# Mutations in a minibinder against FlbT

The target is the flagellar biosynthesis repressor FlbT from Alphaproteobacteria.

Target sequence: MHSETQSVAIEPGRTFIINGAVVKIDDNGSSLKLDSTASLLTEDHILTEEQATTPAKRIYLMLLSMHINPGAYRTYYIPFMDRMIEFLRGCEIREVRQGLMTILKCVESGRYSEALEACRALMLFESNILQDGAVAQ

Starting binder sequence: MKKEIKEEIRKILFEIFIKFLEKFFKIFKKKLKKPKEKKIKKGDKESPDDELDAPAKKFLKIFIKLWELYEKIAELI

Co-folded model of the target and the binder:
Amino acid sequence: MHSETQSVAIEPGRTFIINGAVVKIDDNGSSLKLDSTASLLTEDHILTEEQATTPAKRIYLMLLSMHINPGAYRTYYIPFMDRMIEFLRGCEIREVRQGLMTILKCVESGRYSEALEACRALMLFESNILQDGAVAQ
Amino acid sequence: MKKEIKEEIRKILFEIFIKFLEKFFKIFKKKLKKPKEKKIKKGDKESPDDELDAPAKKFLKIFIKLWELYEKIAELI
């Protein structure tokens, strides 16, 4: 994605999340124009349950679920907090704790697109420490 | 204080903190899973597509403050 004020060229059949609404492009293919203040999640930032294989990814899935299901946010809020506490208990790494706190503050203030972004940064950090094989305590 | 002793104290403090958070959330979970709809007369979720309702927001605010308090106490050790 280049600029928030620019048109997004999209492929037919692709799924996006715009300001919490799930949008699927029909088979005709179209472009979308978005206000610079609209939040956009492209398909590569949408995580499926099968892909949620790490603690940070499980948190991301719950955040995404709350974001796209506002009428059922309580259903996903409980598992979200469960995953937060599990990760916090299992990891003493300061950067992880700071990332989790950032996510919580964003959720508390209703800034879900920022919470998802912070969680993607945490997922990247998690991926790096797992590749190093150094899970510091 | 010896370095090893400080580390043991920090581990004990963290364990107390995390157990407290777990119990606090368990109590809250029981309140959220209560029943019965929250009375349909309650049109609480007006515009807030992304906002927590008031009980969940209050719980999370307290949770964050407890975590911040733990961080301050752990820093003194």
């Amino acid at each position: 994605m280049h600029s928030e004020t620019q048109s997004v060229a999209i492929e037919p059949g692709r799924t996006f999340i715009i300001n919490g609404a799930v949008v699927k492009i029909d088979d005709n293919g179209s472009s979308l124009k978005l206000d610079s203040t609209a939040s956009l999640l492209t398909e590569d930032h949408i995580l499926t349950e099968e892909q949620a294989t790490t603690p940070a990814k499980r948190i991301y899935l719950m955040l995404l679920s709350m974001h796209i299901n506002p009428g059922a946010y309580r259903t996903y809020y409980i598992p979200f907090m469960d995953r937060m506490i599990e990760f916090l208990r299992g990891c003493e790494i300061r950067e992880v704790r700071q990332g989790l706190m950032t996510i919580l503050k964003c959720v508390e203030s209703g800034r879900y697109s920022e919470a998802l972004e912070a969680c993607r940064a945490l997922m990247l950090f998690e991926s790096n420490i797992l590749q190093d094989g150094a899970v510091a305590q | 204080m010896k370095k090893e002793i400080k580390e043991e104290i920090r581990k004990i403090l963290f364990e107390i903190f995390i157990k407290f958070l777990e119990k606090f959330f368990k109590i809250f979970k029981k309140k959220l899973k209560k029943p019965k709809e929250k009375k349909i007369k309650k049109g609480d979720k007006e515009s807030p597509d992304d906002e927590l309702d008031a009980p969940a927001k209050k719980f999370l605010k307290i949770f964050i403050k407890l975590w911040e308090l733990y961080e301050k106490i752990a820093e003194l050790i």

Every structure and every effect on binding described here comes from computation, not experiment.

## Aspartate 50 to leucine and tryptophan 67 to phenylalanine

In this binder, these mutations do not appreciably alter predicted binding. On the binder's second helix, Phe67 keeps the tryptophan's contacts with target Leu88, Arg97, Met101 and Leu104 but loses Leu100, suggesting that a smaller ring suffices. Binder position 50 only grazes the target with either side chain. The starting design remains the baseline.

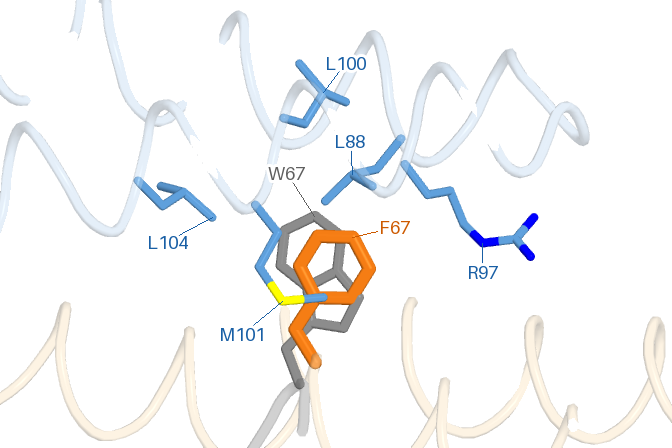
Tryptophan 67 (gray) to phenylalanine (orange), with target Leu88, Arg97, Leu100, Met101 and Leu104 in blue. Dashes in these pictures mark polar contacts in a single prediction; only those that persist from model to model count as bonds in the text.

## Phenylalanine 14 to tryptophan and phenylalanine 25 to valine

The sequence containing these first-helix mutations is predicted to bind about as tightly as the baseline. Binder Trp14 adds a hydrogen bond to the backbone of target Leu88 and reaches Arg97. Binder Val25 retains target Ile85 but gives up Ile78, Met81 and Asp82. The gain and loss may cancel, and neither mutation is kept.

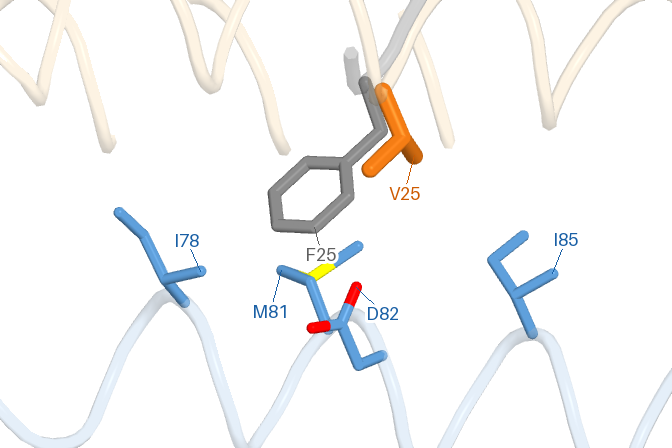
Phenylalanine 25 to valine, with target Ile78, Met81, Asp82 and Ile85.

## Lysine 19 to leucine and leucine 21 to lysine

Once this pair is introduced, the modelled interaction weakens. Binder position 19 makes no lasting target contact in either form. Nearby on the first helix, Leu21 only brushes target Leu88, whereas Lys21 lies against target Ile85. Placing a charge beside that hydrophobic side chain may be costly. The baseline stands.

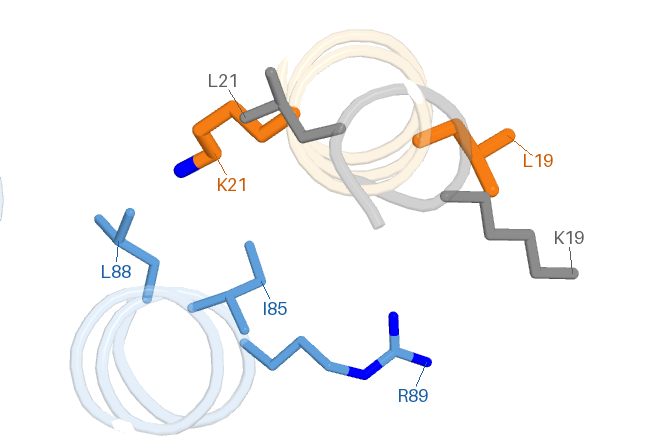
Leucine 21 to lysine and lysine 19 to leucine, with target Ile85, Leu88 and Arg89.

## Glutamate 22 to glutamine and lysine 45 to arginine

Here's the takeaway for this mutant: predicted binding holds steady. Binder Gln22 still rests on target Ile85, and a hydrogen bond replaces the salt bridge to Arg89, so a neutral polar partner appears adequate. Binder loop position 45 has no stable target contact before or after. Neither mutation is carried forward.

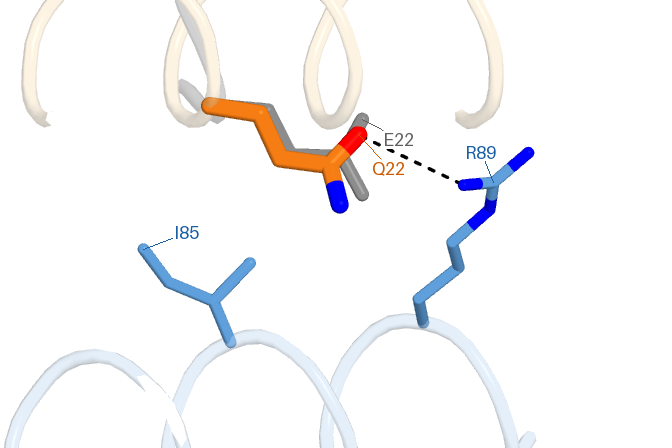
Glutamate 22 to glutamine, with target Ile85 and Arg89.

## Phenylalanine 17 to tryptophan and aspartate 50 to lysine

In this binder, the two mutations leave computed binding about the same. Binder Trp17 keeps target Leu88 and adds Arg97. Where the aspartate hardly engages, binder Lys50 contacts target His67 and Tyr112 and hydrogen-bonds to the Asn19 backbone. Binder Phe14, however, loses target Leu88. The added contacts bring no evident net benefit, and the baseline is unchanged.

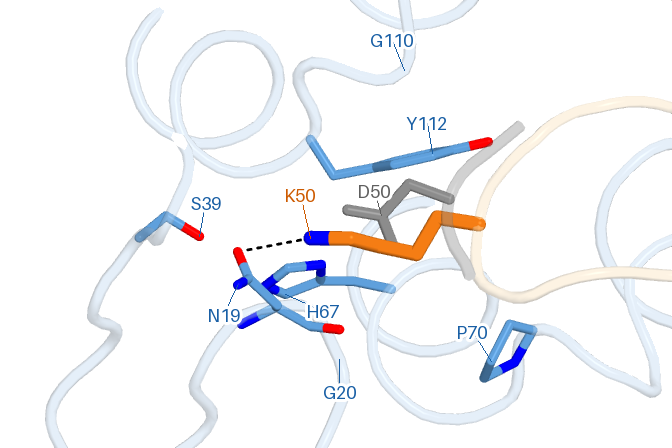
Aspartate 50 to lysine, with target residues including Asn19, His67, Gly110 and Tyr112.

## Lysine 29 to proline and aspartate 53 to tyrosine

The sequence containing this pair is predicted to bind more loosely. Binder Pro29 loses the lysine's salt bridge to target Asp82 and most of its contact with Ile78. Binder Tyr53 trades a salt bridge with target Arg74 for contact with Tyr73 and a hydrogen bond to the Pro70 backbone. Lost charge pairing could contribute, as could proline distorting the first helix. The mutant is dropped.

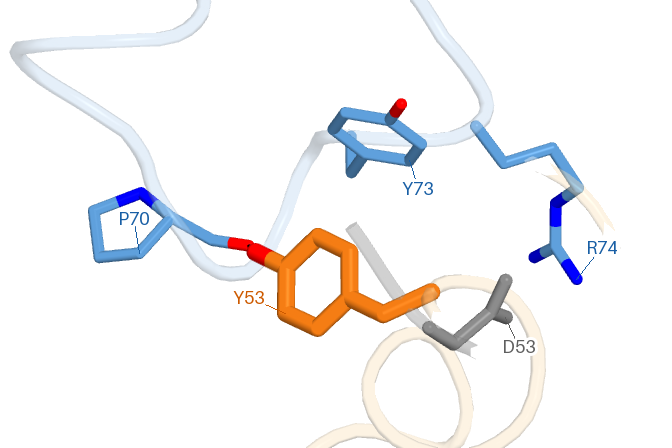
Aspartate 53 to tyrosine, with target Pro70, Tyr73 and Arg74.

## Lysine 2 to serine and alanine 56 to tyrosine

Once these mutations are introduced, the predicted interaction strengthens. On the binder's second helix, Ala56 contacts only target Tyr77, whereas Tyr56 lies against both target Arg74 and Tyr77, with a backbone hydrogen bond to the latter. Binder position 2 has no steady target contact, so the ring's wider coverage is the likelier cause, though it is not tested alone. This mutant becomes the baseline.

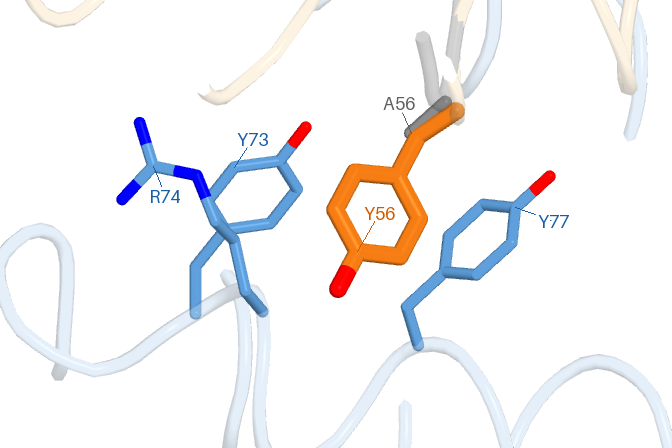
Alanine 56 to tyrosine, with target Tyr73, Arg74 and Tyr77.

## Phenylalanine 28 to tyrosine and tyrosine 56 to phenylalanine

The takeaway for this exchange of rings is that modelled binding holds steady. Binder position 28 leaves target Ile78 and only skims Tyr77. Binder Phe56 stays on target Tyr77 and gains Met81, but loses Arg74 and the hydrogen bond. The hydroxyl at position 56 therefore seems dispensable. The baseline keeps Phe28 and Tyr56.

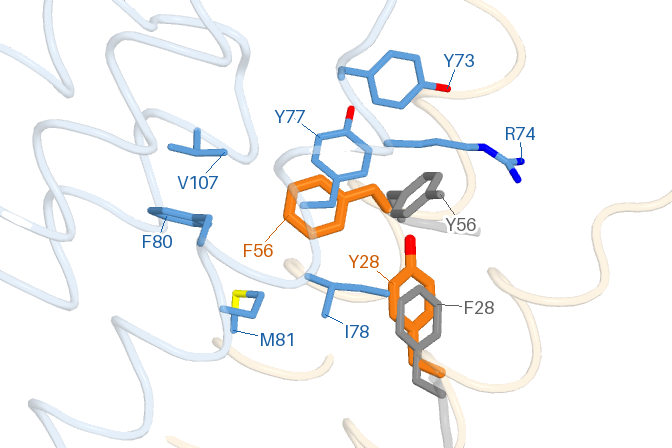
Tyrosine 56 to phenylalanine and phenylalanine 28 to tyrosine, with target residues including Arg74, Tyr77, Ile78 and Met81.

## Isoleucine 18 to aspartate and tyrosine 56 to phenylalanine

In this binder, the combination reduces predicted binding. First-helix Asp18 gains a salt bridge to target Arg89 but loses the isoleucine's contact with Leu88. Binder Phe56 leaves target Arg74 and meets Tyr77, Phe80, Met81 and Val107. Because the previous mutant tolerates Phe56, lost hydrophobic packing at position 18 is the more plausible cause. Both mutations are discarded.

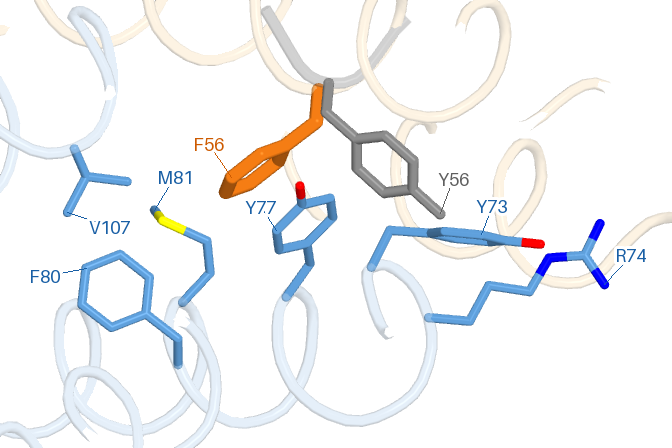
Tyrosine 56 to phenylalanine, with target residues including Arg74, Tyr77, Phe80, Met81 and Val107.

## Lysine 11 to arginine and leucine 21 to phenylalanine

The sequence containing these first-helix mutations is expected to bind with much the same tightness. Binder Arg11 settles against target Glu92, which the lysine scarcely reaches, while binder Phe21 makes no consistent target contact. Losses elsewhere, including the salt bridge from binder Asp53 to target Arg74, may offset any gain. The baseline stays.

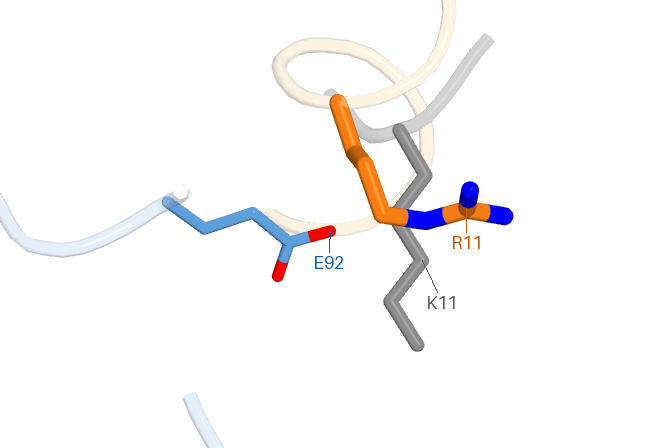
Lysine 11 to arginine, with target Glu92.

## Lysine 61 to leucine and glutamate 68 to methionine

Once these second-helix mutations are introduced, the computed interaction persists essentially unaltered. Binder Leu61 contacts target Glu108 as the lysine does. Binder Met68 gives up the salt bridge to target Lys105 and only lightly meets Met101, suggesting that this bridge contributes little. Neither mutation is retained.

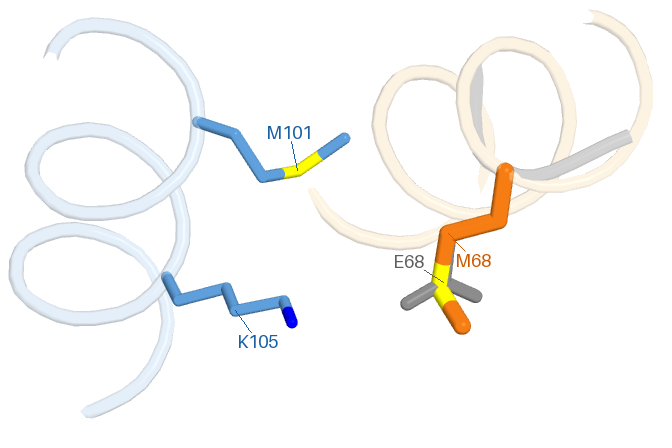
Glutamate 68 to methionine, with target Met101 and Lys105.

## Phenylalanine 25 to leucine and aspartate 53 to arginine

Here's the takeaway for this pair: predicted binding improves. Binder Leu25 loses target Ile78 but holds Met81, Asp82 and Ile85, more than valine does. Binder Arg53 stays on target Tyr73 without the aspartate's salt bridge to Arg74. Meanwhile, binder loop residue Asp49 gains hydrogen bonds to the backbone of target Tyr73 and Arg74. That anchoring may explain the gain, though neither mutation can be credited alone. Both enter the baseline.

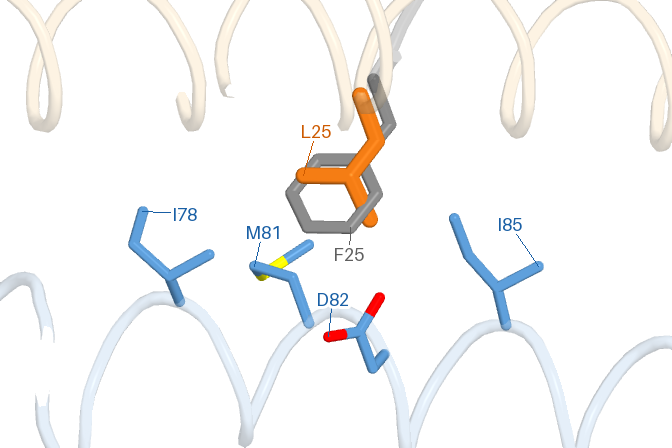
Phenylalanine 25 to leucine, with target Ile78, Met81, Asp82 and Ile85.

## Lysine 29 to arginine and leucine 32 to asparagine

In this binder, these first-helix mutations sharply reduce predicted binding. Binder Arg29 preserves the contact with target Ile78 and the salt bridge to Asp82. Binder Asn32 loses the leucine's packing against target Ile78 and its backbone hydrogen bond to Arg74, and binder Asp49 loses its hydrogen bonds to the target backbone. Leu32 may thus help seat this end of the binder. The mutant is rejected.

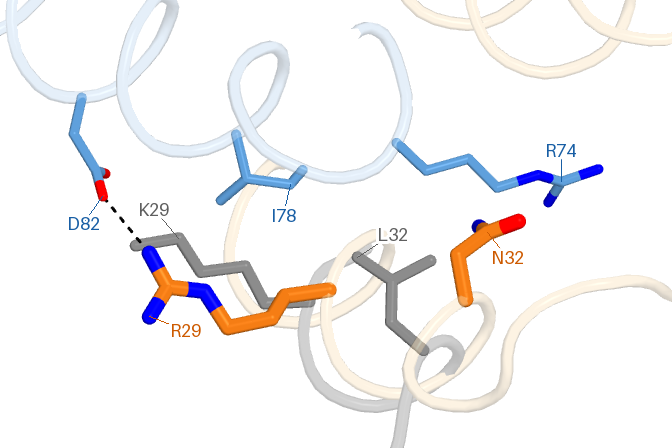
Lysine 29 to arginine and leucine 32 to asparagine, with target Arg74, Ile78 and Asp82.

## Tryptophan 67 to methionine and alanine 74 to isoleucine

The sequence containing these second-helix mutations is predicted to bind more tightly. Binder Met67 keeps target Leu88 and Met101 while shedding Met84, Arg97, Leu100 and Leu104. Binder position 74 has no persistent target contact either way. Elsewhere, binder Phe63 gains target Met84, and binder Lys61 forms a salt bridge with target Glu108. A flexible methionine may let the helix settle, but the contacts do not clearly explain the result. Both mutations join the baseline.

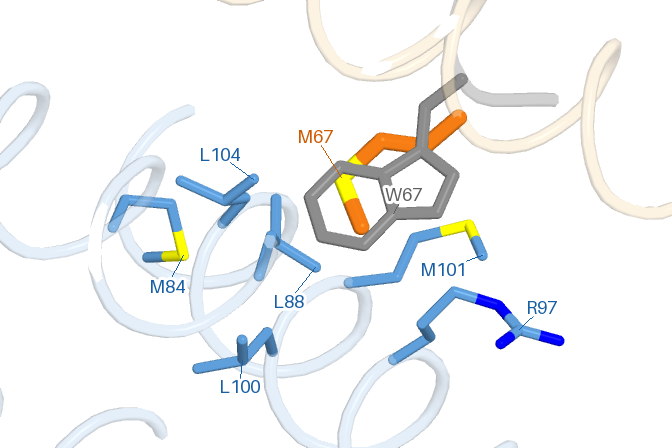
Tryptophan 67 to methionine, with target Met84, Leu88, Arg97, Leu100, Met101 and Leu104.

## Leucine 25 to arginine and phenylalanine 63 to methionine

Once this pair is introduced, the modelled interaction weakens. Binder Arg25 forms a salt bridge with target Asp82 but loses Met81. On the binder's second helix, Met63 keeps target Met81, Ile85 and Leu104 without the ring's reach to Met84 and Leu88. Both mutations thin the hydrophobic packing, which probably outweighs the new charge pair. The baseline is retained.

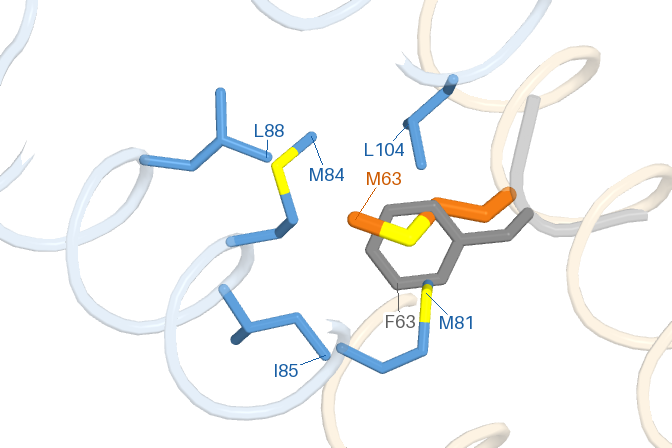
Phenylalanine 63 to methionine, with target Met81, Met84, Ile85, Leu88 and Leu104.

## Aspartate 49 to arginine and tyrosine 56 to isoleucine

The takeaway for this mutant is that predicted binding deteriorates. Binder Arg49 touches only target Pro70, forfeiting the aspartate's salt bridge to Arg74 and hydrogen bonds to the Tyr73 and Arg74 backbone. Binder Ile56 still contacts target Tyr73 and Tyr77, but loses Met81 and a hydrogen bond to the Tyr77 backbone. Either mutation could be responsible, and neither is kept.

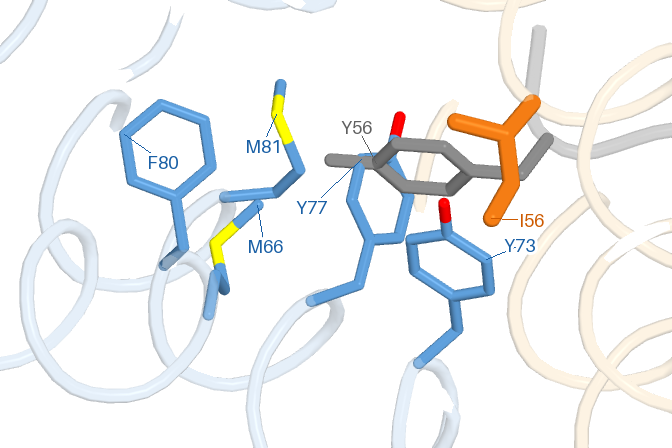
Tyrosine 56 to isoleucine, with target residues including Tyr73, Tyr77 and Met81.

## The resulting design and what FlbT favors

The best design carries lysine 2 to serine, phenylalanine 25 to leucine, aspartate 53 to arginine, alanine 56 to tyrosine, tryptophan 67 to methionine and alanine 74 to isoleucine. Its predicted binding is far better than the starting design's, and its interface is modelled with confidence.

Final binder sequence: MSKEIKEEIRKILFEIFIKFLEKFLKIFKKKLKKPKEKKIKKGDKESPDDELRAPYKKFLKIFIKLMELYEKIIELI

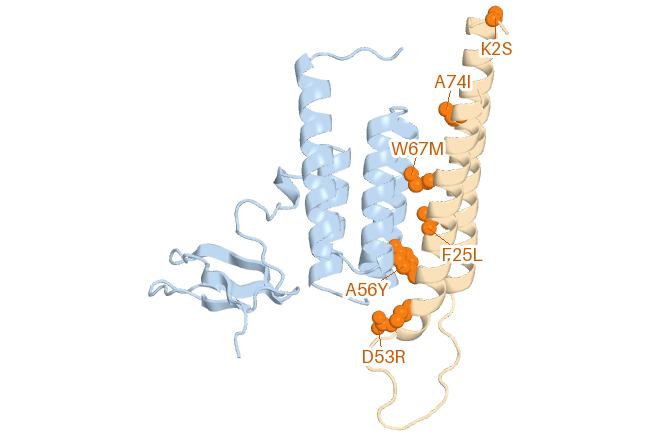
The final complex, with the target in pale blue, the binder in pale orange and side chains that differ from the start as orange spheres.

The predictions favor hydrophobic coverage of target Ile78, Met81, Ile85, Leu88, Met101 and Leu104, supplied by binder Ile18, Leu25, Phe28, Leu60, Phe63, Ile64 and Met67. Medium-sized side chains suffice at binder positions 25 and 67, while aromatic rings appear preferable at 63 and at 56, beside target Tyr77. Around this core, they favor binder Asp49 against target Tyr73 and Arg74, binder Leu32 nearby, and binder Lys29 paired with target Asp82.

Because the mutations come in pairs, individual preferences remain inferences. The predictions argue against charges at binder positions 18, 21 and 25, proline at 29, a small polar residue at 32 and charge reversal at 49. In particular, they disfavor giving up hydrophobic packing to gain a salt bridge.